# Substitutions in a minibinder against Mobiluncus CinA

## The starting design and how it sits

The starting design is an 89-residue minibinder directed at the competence/damage-inducible domain protein CinA from Mobiluncus. All structures and binding outcomes here are computed, and none has been measured.

Target sequence: MSEAVPVDDLATKALGKLTERGMSISCAESLTGGLLADAFVRIPGASQTFRGGVVTYTNEMKTAVLSVSSELLRTNTAYDPQVAQQMSTAVREMFHSDFALSTTGVAGPGPDEGVAPGKGFVSLTTPQGTEVQAIDQPGTRAEIRVAFVRAALELLVSYLG

Starting binder sequence: MDEEERRRRLEYDERKYEELADKMDRRMREAGIDEPLPDGTERFLLDDDGNLYLPNGQLMLTAEEYREFLRIDFSPDGDDFRDRYRRRR

This is the structural model for those sequences.
């Protein structure tokens, strides 16, 4: 019976592959509120590859800190693939990392801006561009936040092969 | 908005959702992508204008098509027809 890979196993695998390649990573978070950064930091040896991250929880801070287009946020909401893309692109530049992840979505329990809990995006920006994944993972607020961390790490591990 | 107008909007959304989802499925099959990655994830590329591309570099949806798809896919009003569509595949 197949089961979900533990977050710590995904993070350990990603950091190991990045270490082997001499490459670094950063992250920009919204709904995950630091859980993605923590998923890296709690793995011994993370400082070899993980450079840090930011939590831009409000739309105003996505613009102020990561230069996410205020027009995009106004017209499309924060739950948009281009918002995720701009978040990871900006944080990659801010931390001078090779890769960057981003998370944005609705943790709940209620909807936000017409978007149901569990919906949103993760993205990975690399020197080759930005890859995105739409997420639709219903659950409690706590479950959704962890699901986005897992999805971001799964995207990264998949990219690294 | 009255009940008849709301019904017409839902009918439009259902037709548009099916049209765009069918286009995505067809383009994935044409590109030889008939199984998801082992972790259930499919990686798509996004350009700066919001156009969505398959991993092989072919256009999946234009930015306007993708935005319309997301508006409908993320709308709570459409859960029933989205579930019906997914089951038929």
């Amino acid at each position: 019976m197949s089961e979900a890979v533990p977050v710590d196993d995904l993070a350990t695998k990603a950091l190991g592959k990045l270490t082997e390649r001499g490459m670094s990573i950063s992250c920009a978070e919204s709904l995950t509120g630091g859980l993605l950064a923590d998923a890296f930091v709690r793995i011994p040896g993370a400082s070899q590859t993980f450079r840090g991250g930011v939590v831009t929880y409000t739309n105003e801070m996505k613009t102020a800190v990561l230069s996410v287009s205020s027009e995009l946020l106004r017209t499309n909401t924060a739950y948009d693939p281009q918002v995720a893309q701009q978040m990871s692109t900006a944080v990659r530049e801010m931390f001078h990392s090779d890769f960057a992840l981003s998370t944005t979505g609705v943790a709940g329990p209620g909807p936000d801006e017409g978007v149901a809990p569990g919906k949103g995006f993760v993205s990975l920006t690399t020197p080759q561009g930005t890859e995105v994944q739409a997420i639709d993972q219903p659950g409690t607020r706590a479950e959704i936040r962890v699901a986005f961390v897992r999805a971001a790490l799964e995207l990264l591990v998949s990219y690294l092969g | 908005m009255d009940e008849e107008e709301r019904r017409r909007r839902l009918e439009y959304d259902e037709r548009k959702y099916e049209e765009l989802a069918d286009k995505m499925d067809r383009r994935m099959r044409e590109a030889g992508i008939d199984e998801p990655l082992p972790d259930g994830t499919e990686r798509f590329l996004l350009d700066d204008d919001g156009n969505l591309y398959l991993p092989n570099g072919q256009l999946m949806l234009t930015a306007e098509e993708y935005r319309e798809f997301l508006r409908i896919d993320f709308s709570p009003d459409g859960d029933d027809f989205r579930d019906r569509y997914r089951r038929r595949r």

The binder lays its first strand alongside a target strand, with backbone hydrogen bonds from binder Phe44 to target Val132 and from binder Leu46 to target Thr130. Just before this strand, binder Arg43 reaches target Glu131, Leu155 and Tyr159. The binder's second helix brings Tyr66, Leu70 and Phe74 against a surface that includes target Pro81 and Phe121. Each mutant is compared with the running best, which begins as this design.

## Asp47 to Val

Q: Does Asp47 to Val do anything to predicted binding?

A: Yes, it weakens it greatly. Binder Asp47, on the first strand, hydrogen-bonds through its backbone to target Gln85. With valine, the binder has no reliable placement on the target. Valine keeps the backbone atoms, so that contact alone does not explain the loss. Aspartate may help shape the adjoining turn in a way a nonpolar side chain cannot.

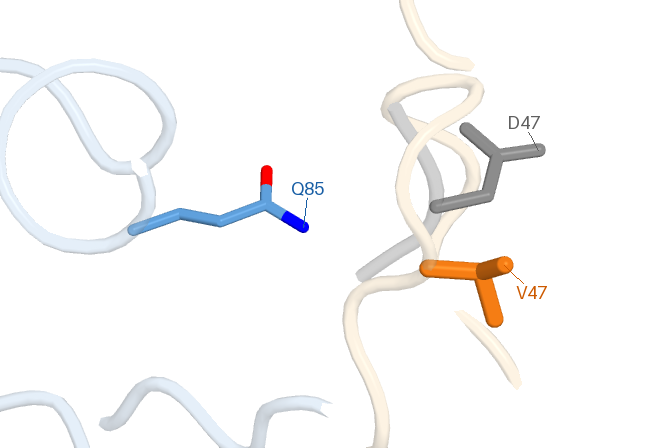
Asp47 to Val near target Gln85, with the old side chain in gray, the new one in orange and target residues in blue. Only one of the repeated predictions is pictured each time, with dashes for its possible hydrogen bonds; the text goes by what most predictions agree on, which may be fewer bonds.

## Gly50 to Glu

Q: Is Gly50 to Glu bad news for binding?

A: Yes, predicted binding suffers badly. Binder Gly50, on the second strand, only grazes target Gln82, and the glutamate mutant finds no convincing fit. Glycine needs little room and allows unusual backbone angles, so a large side chain probably crowds the site or strains the nearby turn.

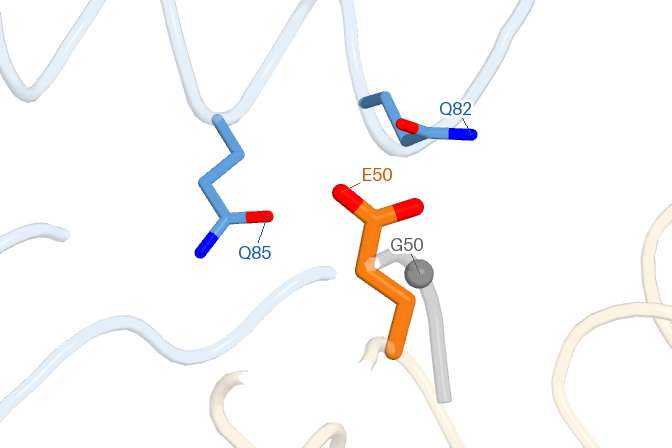
Gly50 to Glu, with target Gln82 and Gln85.

## Phe74 to Ile

Q: Does the Phe74 to Ile mutant gain or lose affinity compared with the running best?

A: It loses a great deal of predicted affinity. The ring of binder Phe74, on the second helix, rests against target Val115, Lys119, Gly120 and Phe121. With isoleucine, the position of the binder becomes uncertain. Isoleucine is also hydrophobic, which suggests that this patch needs the reach and flat face of a ring.

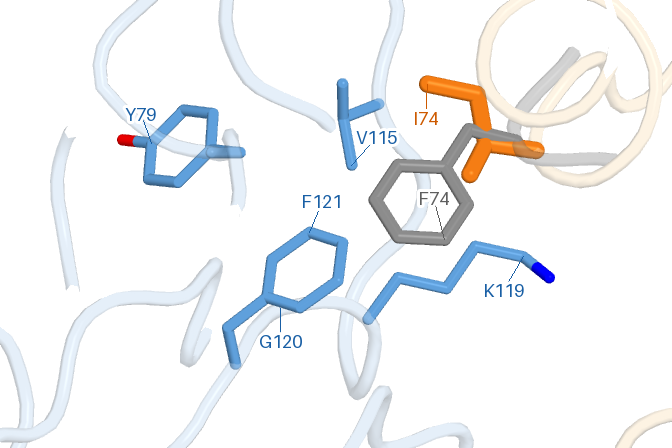
Phe74 to Ile, overlaid on the earlier design's pose, with target Tyr79, Val115, Lys119, Gly120 and Phe121.

## Pro76 to Ala

Q: Does Pro76 to Ala make any difference to binding?

A: Not really, it is predicted to be neutral. Binder Pro76 sits in a loop and just brushes target Gly114, while alanine makes no lasting contact. Elsewhere, binder Arg67 stops leaning on target Asn76. Salt bridges form from binder Asp79 to target Lys119 and from binder Arg82 to target Asp136, though Asp79 also nears the like charge of Asp136. These shifts bring no net benefit, and the running best stays.

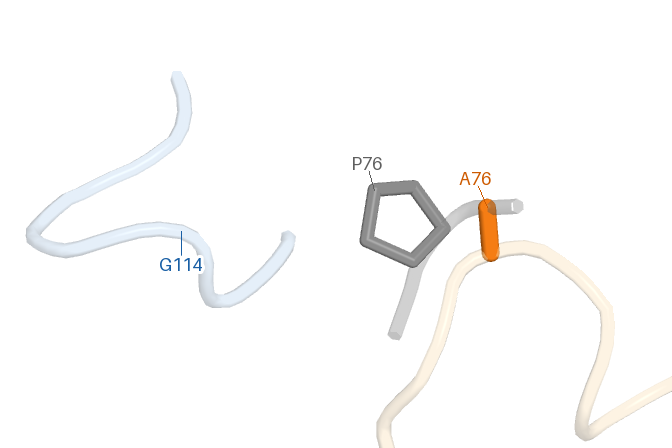
Pro76 to Ala, with target Gly114.

## Phe44 to Ala

Q: Is Phe44 to Ala a problem for binding?

A: No, the prediction is about the same. Binder Phe44 pairs with target Val132 through a backbone-to-backbone hydrogen bond, and alanine keeps it. The strand pairing seems to be what this position contributes, with the ring adding little. The substitution is not carried forward.

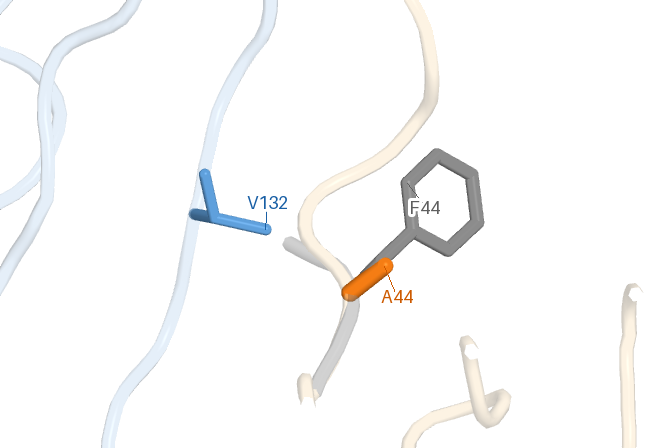
Phe44 to Ala, with target Val132.

## Gly50 to Tyr

Q: Does Gly50 to Tyr raise or lower affinity relative to the running best?

A: It lowers predicted affinity sharply. Where binder Gly50 lightly meets target Gln82, tyrosine leaves the complex without a dependable arrangement. A charged side chain and an aromatic one fare alike here, which points to size or backbone geometry as the likely cause.

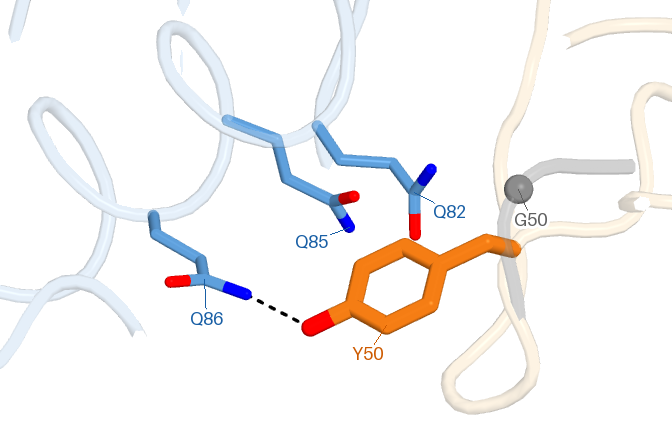
Gly50 to Tyr, with target Gln82, Gln85 and Gln86.

## Phe74 to Asp

Q: Does Phe74 to Asp affect binding at all?

A: Yes, it is predicted to weaken it severely. The binder ring that covers target Val115, Lys119, Gly120 and Phe121 gives way to a short, charged group, and no clear binding mode remains. Aspartate could in principle pair with Lys119, but like isoleucine it apparently cannot replace the broad aromatic surface.

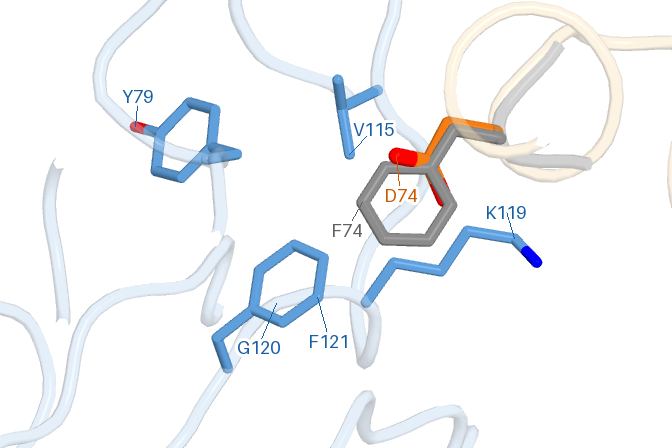
Phe74 to Asp, overlaid on the earlier design's pose, with target Tyr79, Val115, Lys119, Gly120 and Phe121.

## Phe44 to Asn

Q: Is Phe44 to Asn bad news for the complex?

A: No, it is neutral news for predicted binding. Binder Asn44 retains the backbone hydrogen bond with target Val132. The salt bridges from binder Asp79 to target Lys119 and binder Arg82 to target Asp136 appear again, as does the like-charge approach of Asp79 to Asp136. Aromatic, small and polar residues all serve at position 44, consistent with a backbone role. The running best is unchanged.

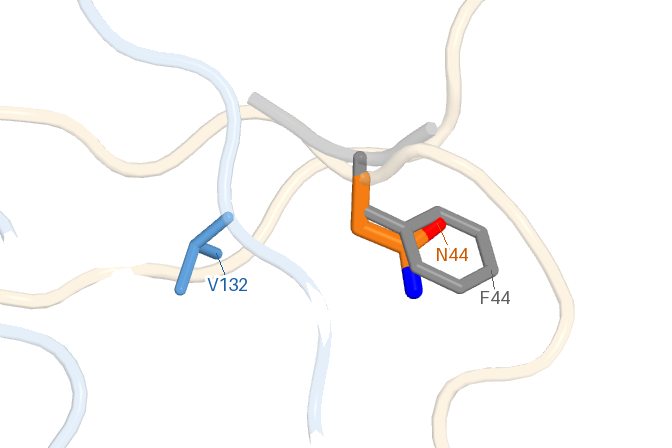
Phe44 to Asn, with target Val132.

## Asp47 to Phe

Q: Does the Asp47 to Phe mutant gain or lose affinity?

A: It is expected to lose a great deal. Binder Asp47 has its backbone hydrogen bond to target Gln85, whereas the phenylalanine mutant cannot be placed with confidence. Valine and phenylalanine differ widely in size, so their shared lack of a polar group is the more plausible problem, perhaps through the shape of the turn.

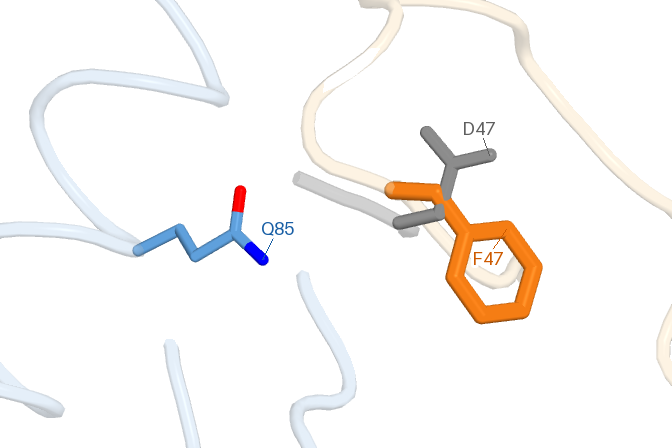
Asp47 to Phe, with target Gln85.

## Leu45 to Tyr

Q: Does Leu45 to Tyr change binding?

A: Yes, it weakens predicted binding. Binder Leu45 lies against target Glu131 in the middle of the strand pairing, and with tyrosine the docking is doubtful. Leucine can nestle along the carbon portion of a glutamate side chain, while a longer, rigid ring may not fit that space.

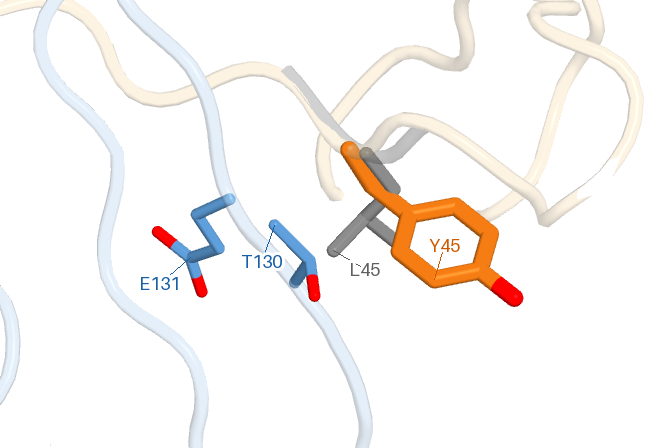
Leu45 to Tyr, with target Thr130 and Glu131.

## Leu46 to Gly

Q: Is Leu46 to Gly bad for binding?

A: Yes, modelled binding suffers heavily. Binder Leu46 tucks against Pro81, Gln82 and Gln85 on a target helix, while its backbone hydrogen-bonds to target Gln85 and Thr130. The glycine mutant has no settled position. Removing the side chain probably empties a central hydrophobic contact, and may also loosen the strand.

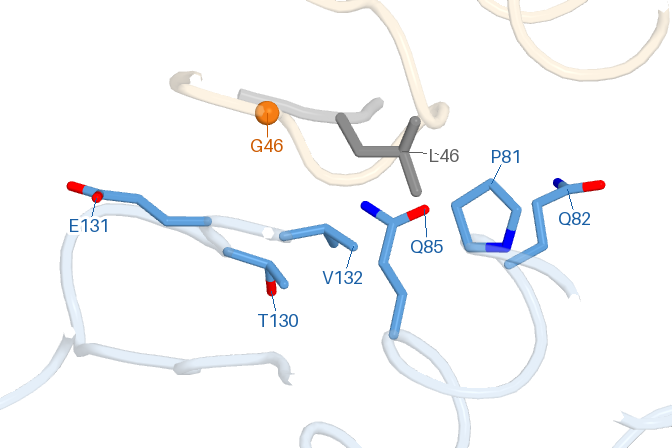
Leu46 to Gly, with target Pro81, Gln82, Gln85, Thr130, Glu131 and Val132.

## Pro76 to Thr

Q: Compared with the running best, does Pro76 to Thr gain or lose affinity?

A: Neither, predicted affinity is conserved. The faint touch between binder Pro76 and target Gly114 goes, and threonine finds no regular partner. As with alanine, binder Asp79 bridges to target Lys119 and binder Arg82 to target Asp136, with Asp79 also close to Asp136. This loop position looks peripheral, and the substitution is not kept.

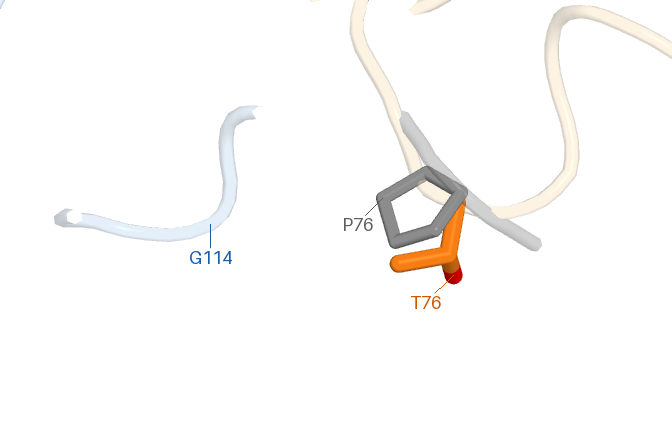
Pro76 to Thr, with target Gly114.

## Tyr66 to Val

Q: Does Tyr66 to Val do anything to binding?

A: Yes, the prediction is weaker. Binder Tyr66 extends from the second helix to target Pro81, and the valine mutant yields no trustworthy complex. Aromatic rings sit well against proline, and valine is probably too short to take over that contact.

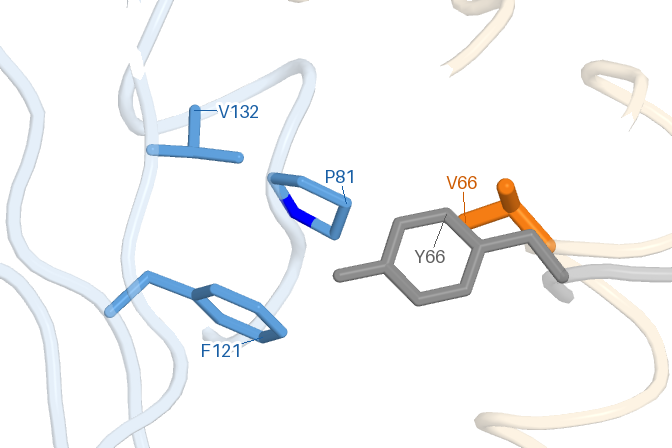
Tyr66 to Val, with target Pro81, Phe121 and Val132.

## Leu46 to Glu

Q: Is Leu46 to Glu bad news for binding?

A: Yes, predicted binding drops steeply. Binder Leu46 fills the space beside target Pro81, Gln82 and Gln85, and with glutamate no definite fit emerges. Glutamate has comparable bulk, but burying its charge is likely to be costly. The site seems to need nonpolar character as well as volume.

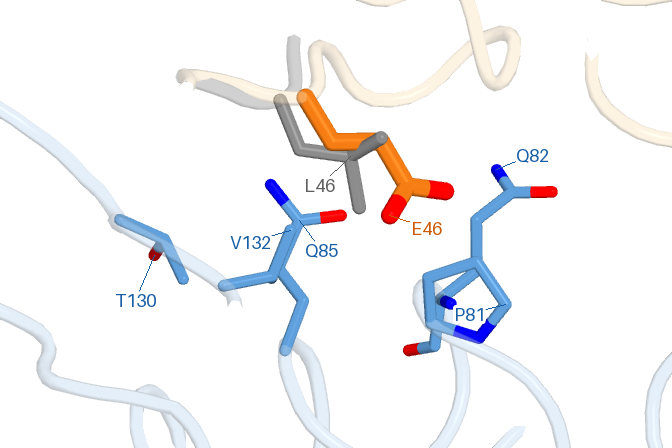
Leu46 to Glu, overlaid on the earlier design's pose, with target Pro81, Gln82, Gln85, Thr130 and Val132.

## Arg43 to Asp

Q: Does the Arg43 to Asp mutant gain or lose affinity for the target?

A: It loses predicted affinity. Binder Arg43 forms a salt bridge with target Glu131 and lies along target Leu155 and Tyr159. With aspartate, the binder's placement is unclear. The substitution both shortens the side chain and puts a negative charge near Glu131, and either could account for the loss.

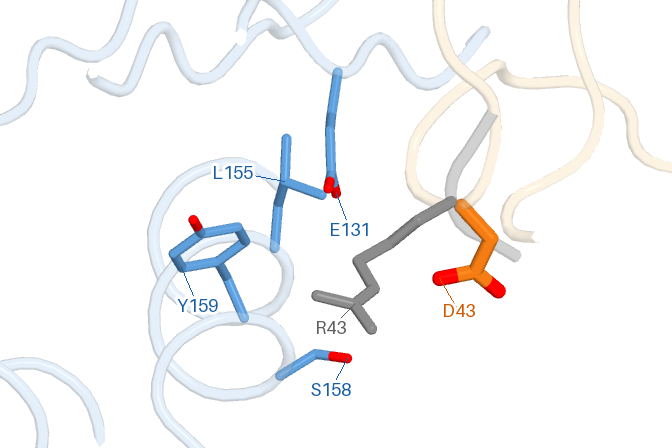
Arg43 to Asp, overlaid on the earlier design's pose, with target Glu131, Leu155, Ser158 and Tyr159.

## Leu46 to Ala

Q: Does Leu46 to Ala matter for binding?

A: Yes, it greatly weakens computed binding. Alanine trims away most of the binder side chain that meets target Pro81, Gln82 and Gln85, and the mutant lacks a well-defined pose. It is nonpolar and less flexible than glycine, yet fares similarly. Together with glutamate, these results suggest that position 46 needs a sizeable hydrophobic group.

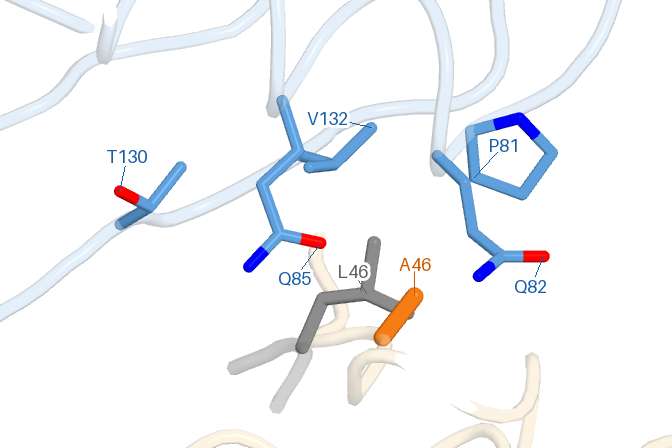
Leu46 to Ala, with target Pro81, Gln82, Gln85, Thr130 and Val132.

## Leu70 to Val

Q: Is Leu70 to Val bad news for binding?

A: No, good news: predicted binding rises greatly, and this mutant becomes the running best. Binder Leu70, on the second helix, touches target Pro81 and Phe121, and valine keeps both partners. Elsewhere, binder Arg43 gains a hydrogen bond to target Ser158, while binder Asp48 loses its backbone hydrogen bond to target Gln82.

Binder Asp79 also bridges to target Lys119 and nears target Asp136, but it does so in neutral mutants too. The contacts do not fully explain the gain. One possibility is that the smaller hydrophobic side chain lets the helix settle more comfortably against the target.

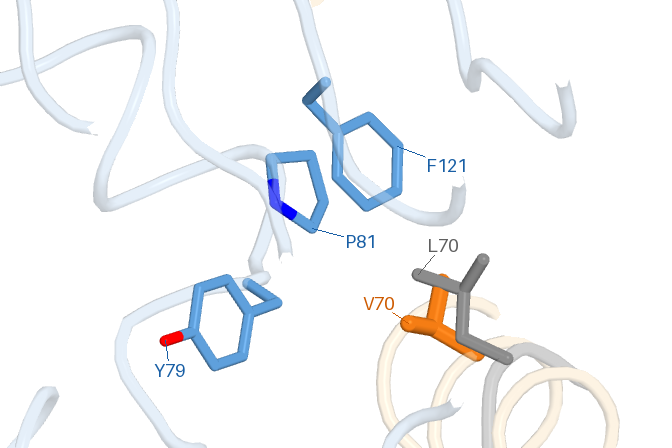
Leu70 to Val, with target Tyr79, Pro81 and Phe121.

## Pro55 to Leu

Q: Does Pro55 to Leu gain or lose affinity compared with the running best, which now carries Val70?

A: It gains predicted affinity and is carried forward. Binder Pro55, in a loop, has no consistent contact with the target, whereas leucine reaches target Glu131. The longer nonpolar side chain probably adds packing around a residue that binder Arg43 and Leu45 already engage.

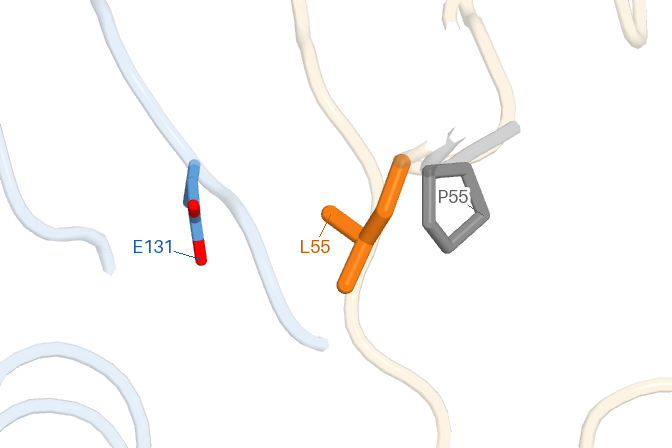
Pro55 to Leu, with target Glu131.

## The design with Leu70 to Val and Pro55 to Leu

The best design overall combines these two substitutions. It is predicted to bind far better than the starting design, and its interface is modelled with confidence.

Final binder sequence: MDEEERRRRLEYDERKYEELADKMDRRMREAGIDEPLPDGTERFLLDDDGNLYLLNGQLMLTAEEYREFVRIDFSPDGDDFRDRYRRRR

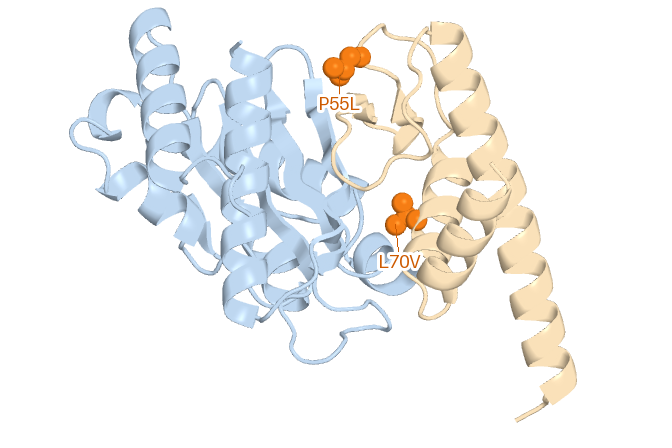
The whole final complex, with the target in pale blue, the binder in pale orange and the side chains that differ from the start as orange spheres.

## What this target wants from a binder

The predictions favor a binder strand paired with target Thr130 and Val132, anchored by leucine at binder position 46 against target Pro81, Gln82 and Gln85. Around target Glu131, they favor a long, positive arginine at binder position 43 and leucines at 45 and 55. On the binder's second helix, they favor tyrosine at 66 against target Pro81, a compact valine at 70 against target Pro81 and Phe121, and phenylalanine at 74 across target Tyr79, Val115 and Lys119 to Phe121.

Binder Asp47 and Gly50 are best kept, probably for local shape, while positions 44 and 76 tolerate the replacements tried. The predictions argue against shrinking or charging Leu46, removing the rings at 66 or 74, reversing the charge at 43, and placing tyrosine at 45, nonpolar residues at 47 or large side chains at 50.